Nanobody variants against translation initiation factor 5A

Target, translation initiation factor 5A from Hyperthermus butylicus: MSVTYATLGELKVGSYIVIDGEPCRIVEMSKAKTGKHGSAKAHVVAVCLFSGNKKTLTAPVDARVEVPIIDKRIGQVIADMGDMVQIMDMETYETFEVEKPKDEDLKSKLQPGVEVEYWVVMGRYMITRVRGAPKS

Starting nanobody: DVQLVESGGGLVQPGGSLRLSCAASGFTDSIFQWGWFRQAPGKEREFIGSIFIILGVTFYAVSEKGRFTISRDNSKNTLYLQMNSLRPEDTAVYYCAAGGPDDFEGFPYWGQGTLVTVSS

Folding the sequences together gives this model.
């Protein structure tokens, strides 16, 4: 499955949450009681992993929310395709096209032979780290 | 691991400006989120804002009133905090912090802090 479930109150800054069908990382979270006997509400601000957009969510702390399942993989760059790279998973040897990071320094390190850490999240791919140079 | 060193703190008069620097070293390719916090005496640590390096976006805390600007010099592995229109309530120790994408606490790496005092 691509998601699991939690209550909103179980999450914190640095946690991941699905908002509007997008996996996002929580960057701010606050809670406030809504009355003596009412449940508390949480206000969440998050940054979406693939769009970079800011999203917000306000809901009771006991609200059920989706949490993305993150599959952490190691790959090797096998082709430079401009804005994309082709990577090969080092365990399965399957290949995928993945967008390069927006950071120019990280982009410049993506050469054939370089190992990367990447994530599979809700059927999408994201390079999360560029490792050192390949062995000779 | 990542090492962070802040600099640029000091005494400044109300209405003044100050730029803080955060130099990063070590395993800096693991940085996903890199940002600033502050803590005034006797108060909780307060998030100011951060950059998301892989995504190329900067996010400021909801409470931020537009007086502070975060920028990065990729060639020097340095993050900046430009502070304008400073007020006495901005007096605090300012911390630089960083974390990777799988750091669920947000920021495992912190600098030692640099003191900013705003006083006449």
């Amino acid at each position: 499955m691509s998601v699991t479930y939690a209550t909103l109150g179980e999450l914190k800054v640095g946690s991941y949450i699905v908002i509007d069908g997008e996996p996002c990382r929580i960057v701010e979270m606050s809670k406030a009681k809504t009355g003596k006997h009412g449940s508390a509400k949480a206000h969440v601000v998050a940054v979406c992993l693939f769009s970079g957009n800011k999203k917000t969510l306000t809901a009771p702390v006991d609200a059920r929310v989706e949490v993305p399942i993150i599959d952490k993989r190691i790959g090797q760059v096998i082709a430079d395709m401009g804005d994309m790279v082709q990577i090969m998973d080092m365990e399965t040897y399957e290949t995928f096209e993945v967008e390069k990071p927006k950071d120019e320094d990280l982009k410049s390190k993506l050469q054939p032979g370089v190992e990367v850490e990447y994530w599979v999240v809700m059927g999408r791919y994201m390079i999360t780290r560029v490792r050192g140079a390949p062995k000779s | 691991d990542v090492q962070l060193v802040e600099s640029g703190g000091g005494l400044v008069q109300p209405g003044g400006s100050l730029r803080l620097s955060c130099a990063a070293s070590g395993f800096t390719d693991s940085i996903f989120q890199w940002g600033w916090f502050r803590q005034a005496p006797g108060k909780e640590r307060e998030f100011i804002g951060s950059i998301f390096i892989i995504l190329g976006v900067t996010f400021y805390a909801v409470s931020e009133k537009g007086r502070f600007t975060i920028s990065r010099d990729n060639s020097k592995n340095t993050l900046y905090l430009q502070m304008n229109s400073l007020r006495p309530e901005d007096t605090a120790v300012y911390y630089c912090a960083a974390g990777g994408p799988d750091d669920f606490e947000g920021f495992p790496y912190w600098g030692q802090g640099t003191l900013v005092t705003v006083s006449s």

The site is mostly β-strand. The target offers a hydrophobic patch at Val27, Val47 and Leu49, another around Pro101, Leu106, Met126 and Thr128, and the rings of Tyr16 and Trp119 among basic Arg25, Lys72 and Arg129. Numbering runs sequentially along each chain, without an antibody scheme. All structures and binding changes here are computed, and none has been checked by experiment.

1. Leu55Ile/Phe59Val/Gly99Met is a far better predicted binder than the start and becomes the running best. In CDR3, Met99 lies against target Arg25, where glycine makes no steady contact. In CDR2, the smaller Val59 trades target Glu28 and Val45 for Val47, while Ile55 stays on target Leu49. Added packing from methionine plausibly helps, but its share is not isolated.

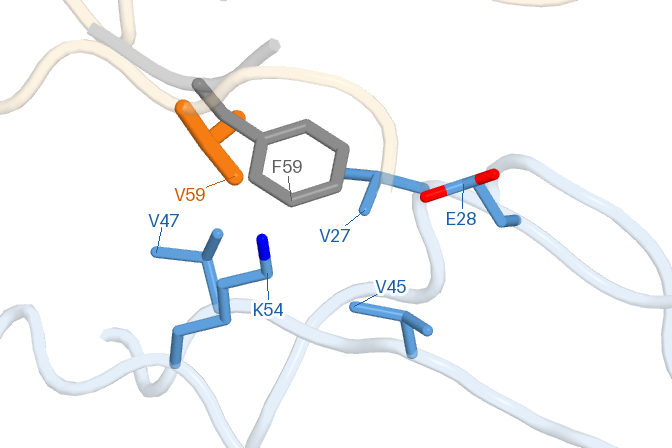
Phe59Val is shown with the old side chain gray, the new one orange, and target Val27, Glu28, Val45, Val47 and Lys54 blue. The close-ups each come from a single predicted structure, whose polar contacts are dashed; the description keeps to bonds found in a majority of the models.

2. Phe104Asn/Glu105Lys is predicted to be tolerated, without gain, so the running best stands. Binder Phe104 rests against target Ile70, Lys72 and Trp119, whereas asparagine only grazes target Lys12 to Ser15. Neither residue at binder position 105 makes much contact. New backbone hydrogen bonds elsewhere in CDR3 may offset the lost ring.

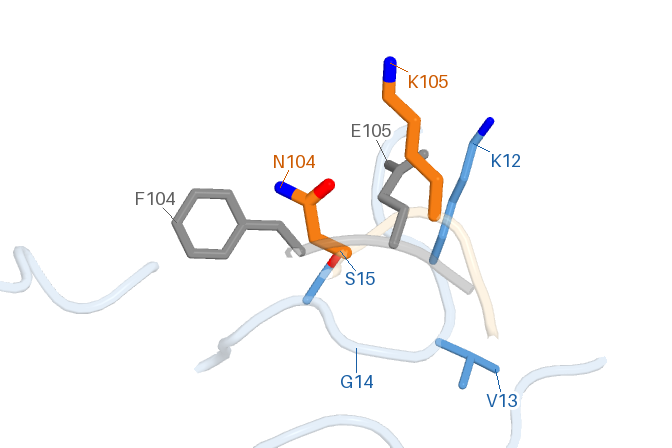
Phe104Asn/Glu105Lys is shown by target Lys12 to Ser15, with the old binder overlaid on the new pose.

3. Gln33Tyr/Ile54Tyr/Ile55Trp leaves predicted binding about the same and is not kept. In CDR1, Tyr33 exchanges a hydrogen bond to target Arg25 for packing against Arg25, Val27 and Val47. Binder Tyr54 and Trp55 hydrogen-bond to the target backbone at Glu99 and Leu49, respectively. The pose shifts and binder Phe32 leaves target Leu49 and Trp119, so gains and losses may cancel.

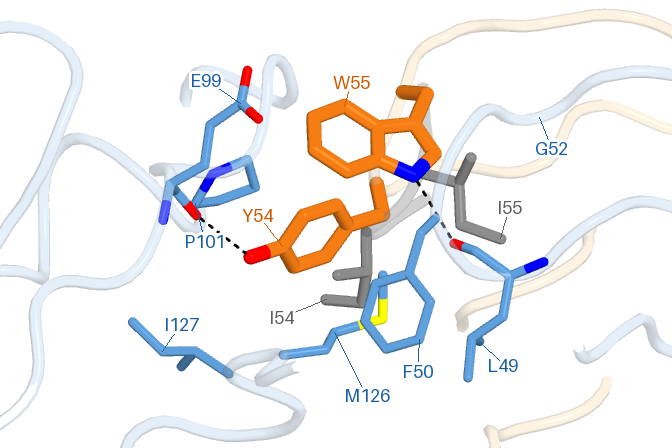
Ile54Tyr/Ile55Trp is shown with target Leu49, Phe50, Glu99, Pro101 and Met126.

4. Val59Phe/Pro101Leu is predicted to bind more weakly than the running best and is dropped. Binder Phe59 regains target Glu28 and Val45, while Leu101 in CDR3 swaps target Arg129 for Trp119. Binder Gln33 loses its hydrogen bond to target Arg25. Extra bulk, or the loss of proline's rigidity, may unsettle the fit.

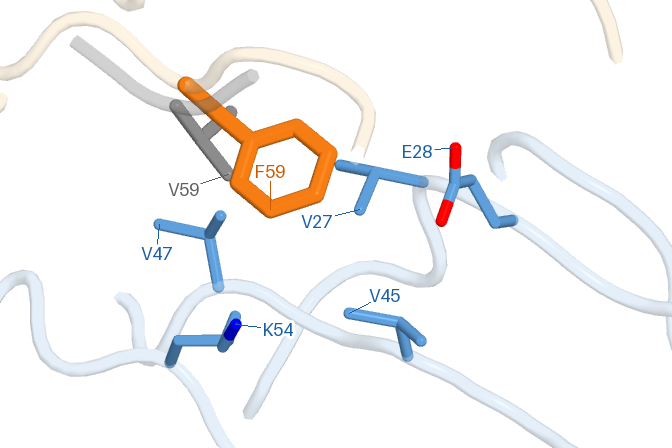
Val59Phe is shown with target Val27, Glu28, Val45, Val47 and Lys54.

5. For Ile54Phe/Ile55Leu/Phe104Asp the predicted effect is positive, giving a new running best. Binder Phe54 leaves target Met126 but adds Pro101, Ile127 and Arg129, retaining Leu106, Thr128 and the backbone hydrogen bond to Lys102. Binder Leu55 stays on target Leu49, and Asp104 gives up the old ring's packing. Better filling of the patch around binder position 54 seems the likeliest explanation.

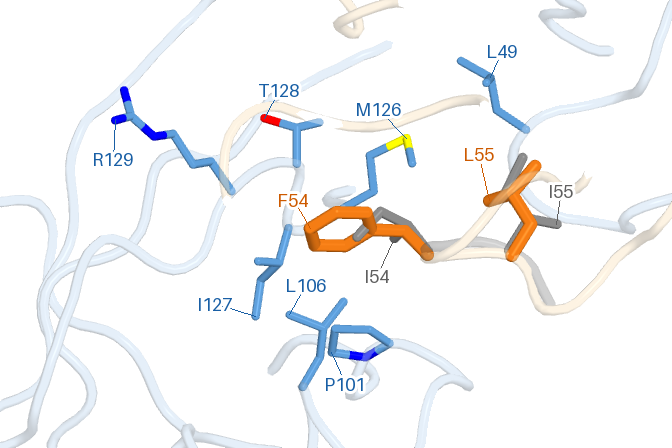
Ile54Phe/Ile55Leu is shown with target Leu49, Pro101, Leu106 and Met126 to Arg129.

6. Phe54Val/Asp104Phe is a poorer predicted binder and is set aside. The shorter Val54 no longer reaches target Leu106, Ile127 or Arg129. Binder Phe104 picks up target Tyr16, Ile70 and Trp119, which is apparently too little to compensate.

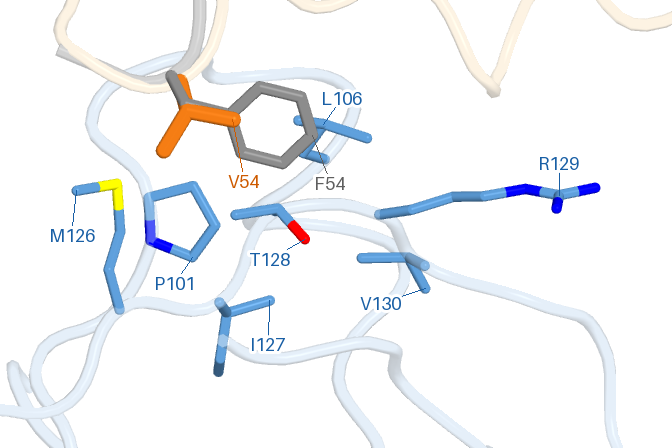
Phe54Val is shown with target Pro101, Leu106 and Met126 to Val130.

7. Leu55Met/Met99Gln/Glu105Ile is predicted to be very damaging, and the running best stays. Beforehand, binder Leu55 touches target Leu49, Met99 lies against target Val13, Gly14 and Arg25, and Glu105 forms a salt bridge with target Lys12. The variant cannot be placed reliably, so there are no new contacts to explain the result.

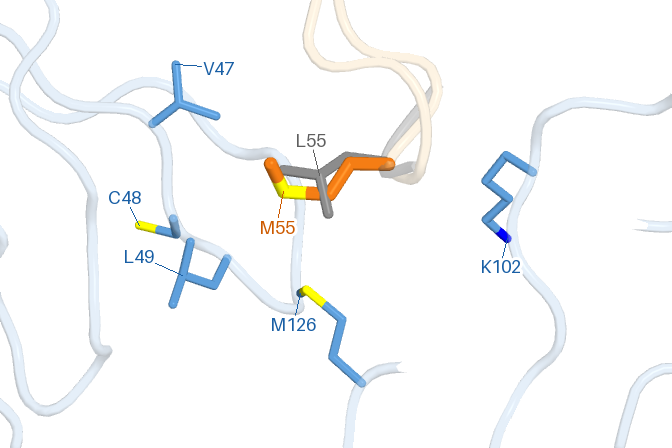
Leu55Met is shown with target Val47, Cys48, Leu49, Lys102 and Met126.

8. Pro101Trp/Asp102Tyr is predicted to bind far more weakly and is discarded. Binder Trp101 touches more of the target but lacks proline's backbone hydrogen bonds to target Tyr16 and Arg25. Neutral Tyr102 cannot keep aspartate's salt bridge to target Lys72. The pose shifts, suggesting that these large rings fit poorly together in CDR3.

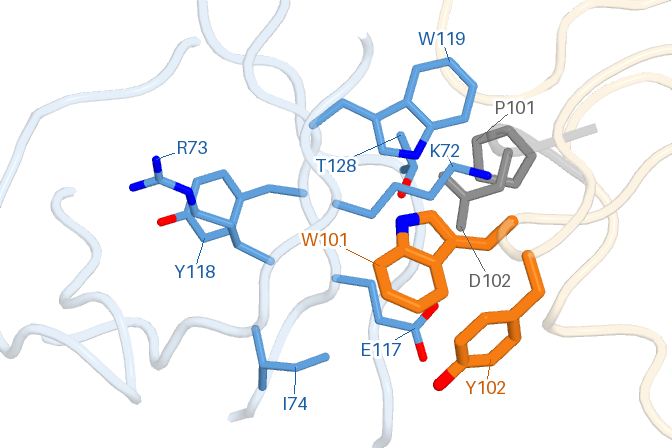
Pro101Trp/Asp102Tyr is shown by target Lys72, Ile74, Glu117, Trp119 and Thr128, with the old binder overlaid on the new pose.

9. The predicted effect of Leu55Ile/Asp104Phe is neutral, and neither replacement is kept. Binder Ile55 adds target Met126 to Leu49, and Phe104 meets target Tyr16 where aspartate hardly touches anything. Restoring the ring brings no evident benefit in this setting.

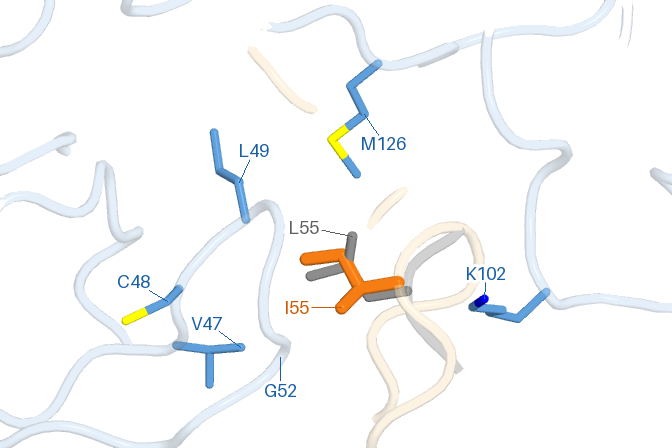
Leu55Ile is shown with target Val47, Leu49, Lys102 and Met126.

10. Gly100Asp/Asp104Phe is predicted to bind slightly more tightly and becomes the running best. Binder Asp100 replaces glycine's backbone hydrogen bond to target Arg25 with a salt bridge to Arg129. Binder Phe104 now nestles among target Tyr16, Ile70, Lys72 and Trp119, its backbone hydrogen-bonding to Tyr16 and Arg25. Comparison with design 9 suggests that the acid helps seat the loop and its ring.

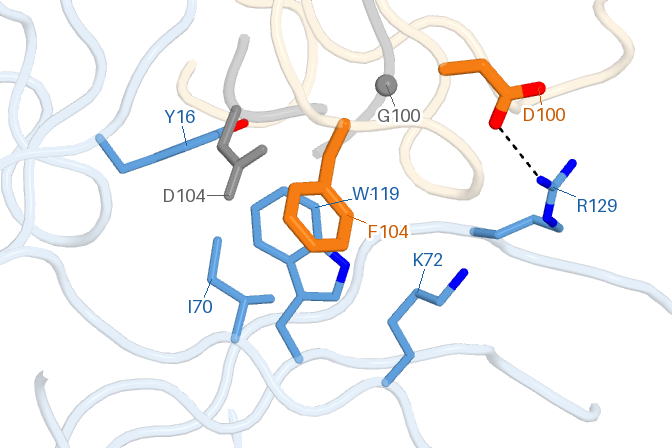
Gly100Asp/Asp104Phe is shown by target Tyr16, Ile70, Lys72, Trp119 and Arg129, with the old binder overlaid on the new pose.

11. Asp29Ser/Phe104Asp/Gly106Ala has a negative predicted effect and is not carried forward. In CDR1, Ser29 touches target Arg129 but forfeits the salt bridge to Lys109. Binder Asp104 pairs with target Lys72 at the cost of the aromatic packing. Binder Ala106 retains glycine's backbone hydrogen bonds, making the other replacements likelier causes.

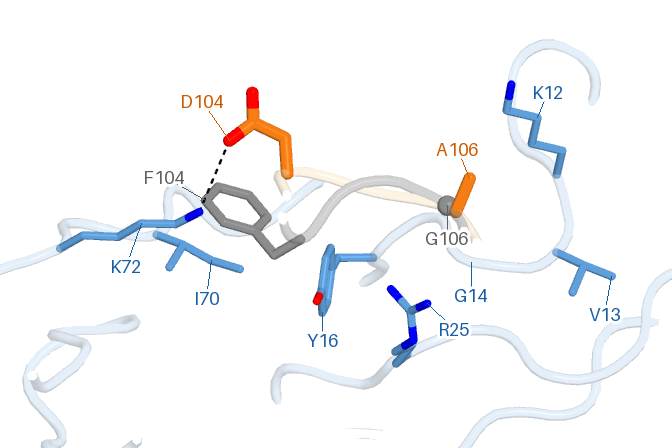
Phe104Asp/Gly106Ala is shown with target Gly14, Tyr16, Arg25, Ile70 and Lys72.

12. Phe54Tyr/Asp102His/Gly106Phe is a far poorer predicted binder, leaving the running best in place. Binder Tyr54 hydrogen-bonds to the backbone of target Thr128 but loses Pro101, Ile127, Arg129 and the backbone bond to Lys102. Binder His102 turns a salt bridge with target Arg129 into a hydrogen bond, and bulky Phe106 loses the backbone bond to target Gly14. Any of these could contribute.

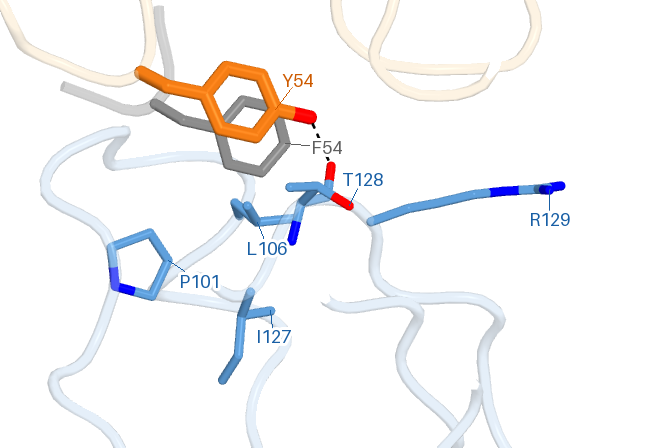
Phe54Tyr is shown with target Pro101, Leu106, Ile127, Thr128 and Arg129.

13. Gln33Glu/Phe52Val/Phe54Ser is predicted to be severely damaging and is dropped. Binder Glu33 converts the hydrogen bond with target Arg25 into a salt bridge. However, Val52 only brushes target Val27, where phenylalanine covers Val27 and Val47, and binder Ser54 keeps just its backbone bond. Lost hydrophobic contact in CDR2 probably outweighs the charge pair.

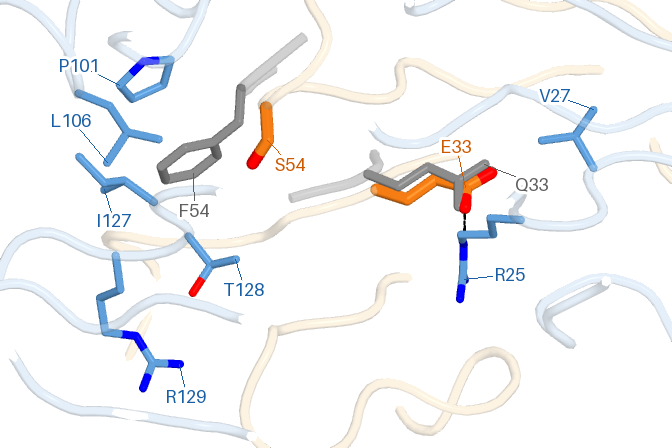
Gln33Glu/Phe54Ser is shown with target Arg25, Val27, Pro101, Leu106 and Ile127 to Arg129.

14. With Phe54Ile/Phe104Gly/Gly106Ala, the nanobody is predicted to bind more weakly, so the running best holds. Like valine, Ile54 misses target Leu106, Ile127 and Arg129 here. Binder Gly104 and Ala106 merely skim target Arg25, without the earlier packing and backbone bonds. Both loops may share in the loss.

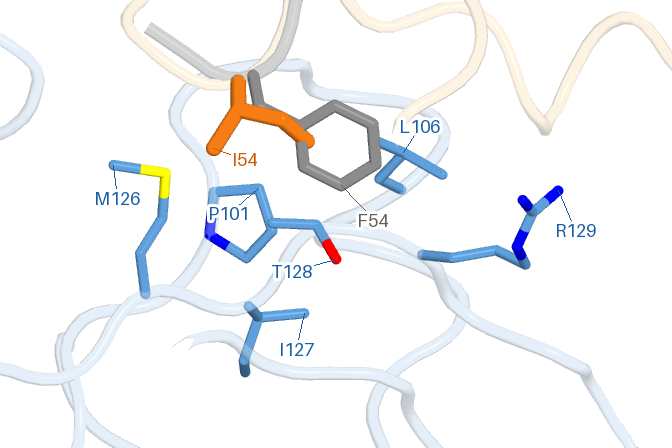
Phe54Ile is shown with target Pro101, Leu106 and Met126 to Arg129.

15. For Gly56Asp/Met99Gln/Phe104Asn the predicted effect is strongly negative, and nothing is kept. In CDR2, Asp56 makes fuller contact with target Lys102. Binder Gln99 adds hydrogen bonds to target Tyr16 and Arg25, while Asn104 trades ring packing for a hydrogen bond to target Lys72. Polar groups must shed water to bind, and these bonds may not repay that cost.

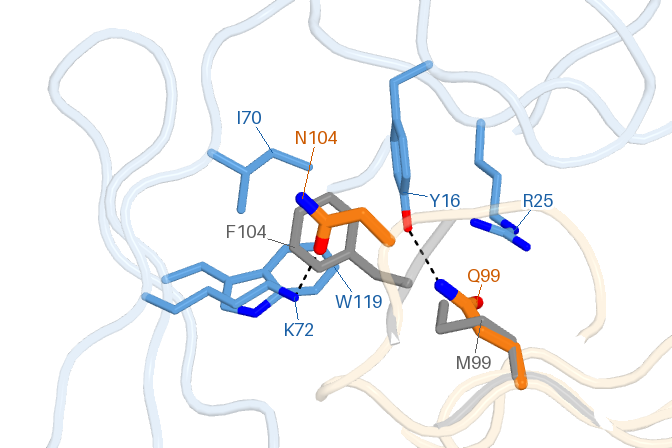
Met99Gln/Phe104Asn is shown with target Tyr16, Arg25, Ile70, Lys72 and Trp119.

The overall best is design 10, a far better predicted binder than the start, from which it differs by Ile54Phe/Phe59Val/Gly99Met/Gly100Asp.

Its sequence: DVQLVESGGGLVQPGGSLRLSCAASGFTDSIFQWGWFRQAPGKEREFIGSIFIFLGVTVYAVSEKGRFTISRDNSKNTLYLQMNSLRPEDTAVYYCAAMDPDDFEGFPYWGQGTLVTVSS

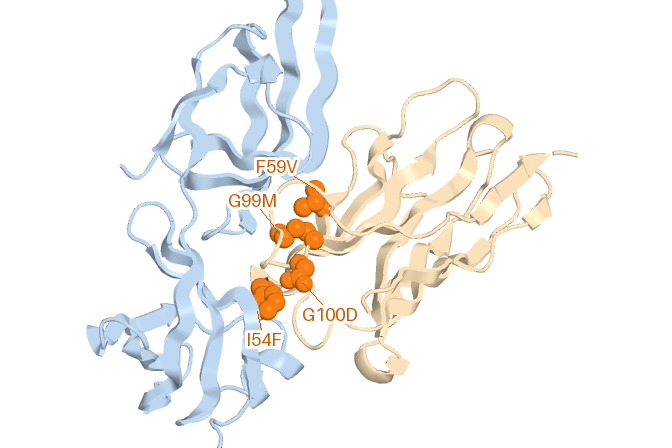
The whole complex is shown with the target pale blue, the binder pale orange and the side chains that differ from the start as orange spheres.

Because every design combines replacements, single-position preferences are inferences. In CDR2, the predictions favor hydrophobic side chains: Phe54 against target Pro101, Leu106 and Ile127 to Arg129, binder Phe52 and Val59 on the target's Val27 and Val47 patch, and leucine or isoleucine at binder position 55 against target Leu49.

In CDR3, they favor Met99 against target Arg25, binder Pro101 against target Trp119 and Thr128, acids at binder positions 100 and 102 facing target Arg129, and glycine at binder position 106. Binder Phe104 looks dispensable alongside Gly100 but useful alongside Asp100.

The predictions disfavor designs that shrink binder Phe52 or Phe54, put glutamine at position 99, or bring bulk to positions 101, 102 or 106. Extra hydrogen bonds and salt bridges do not appear to rescue designs that give up well-seated hydrophobic packing.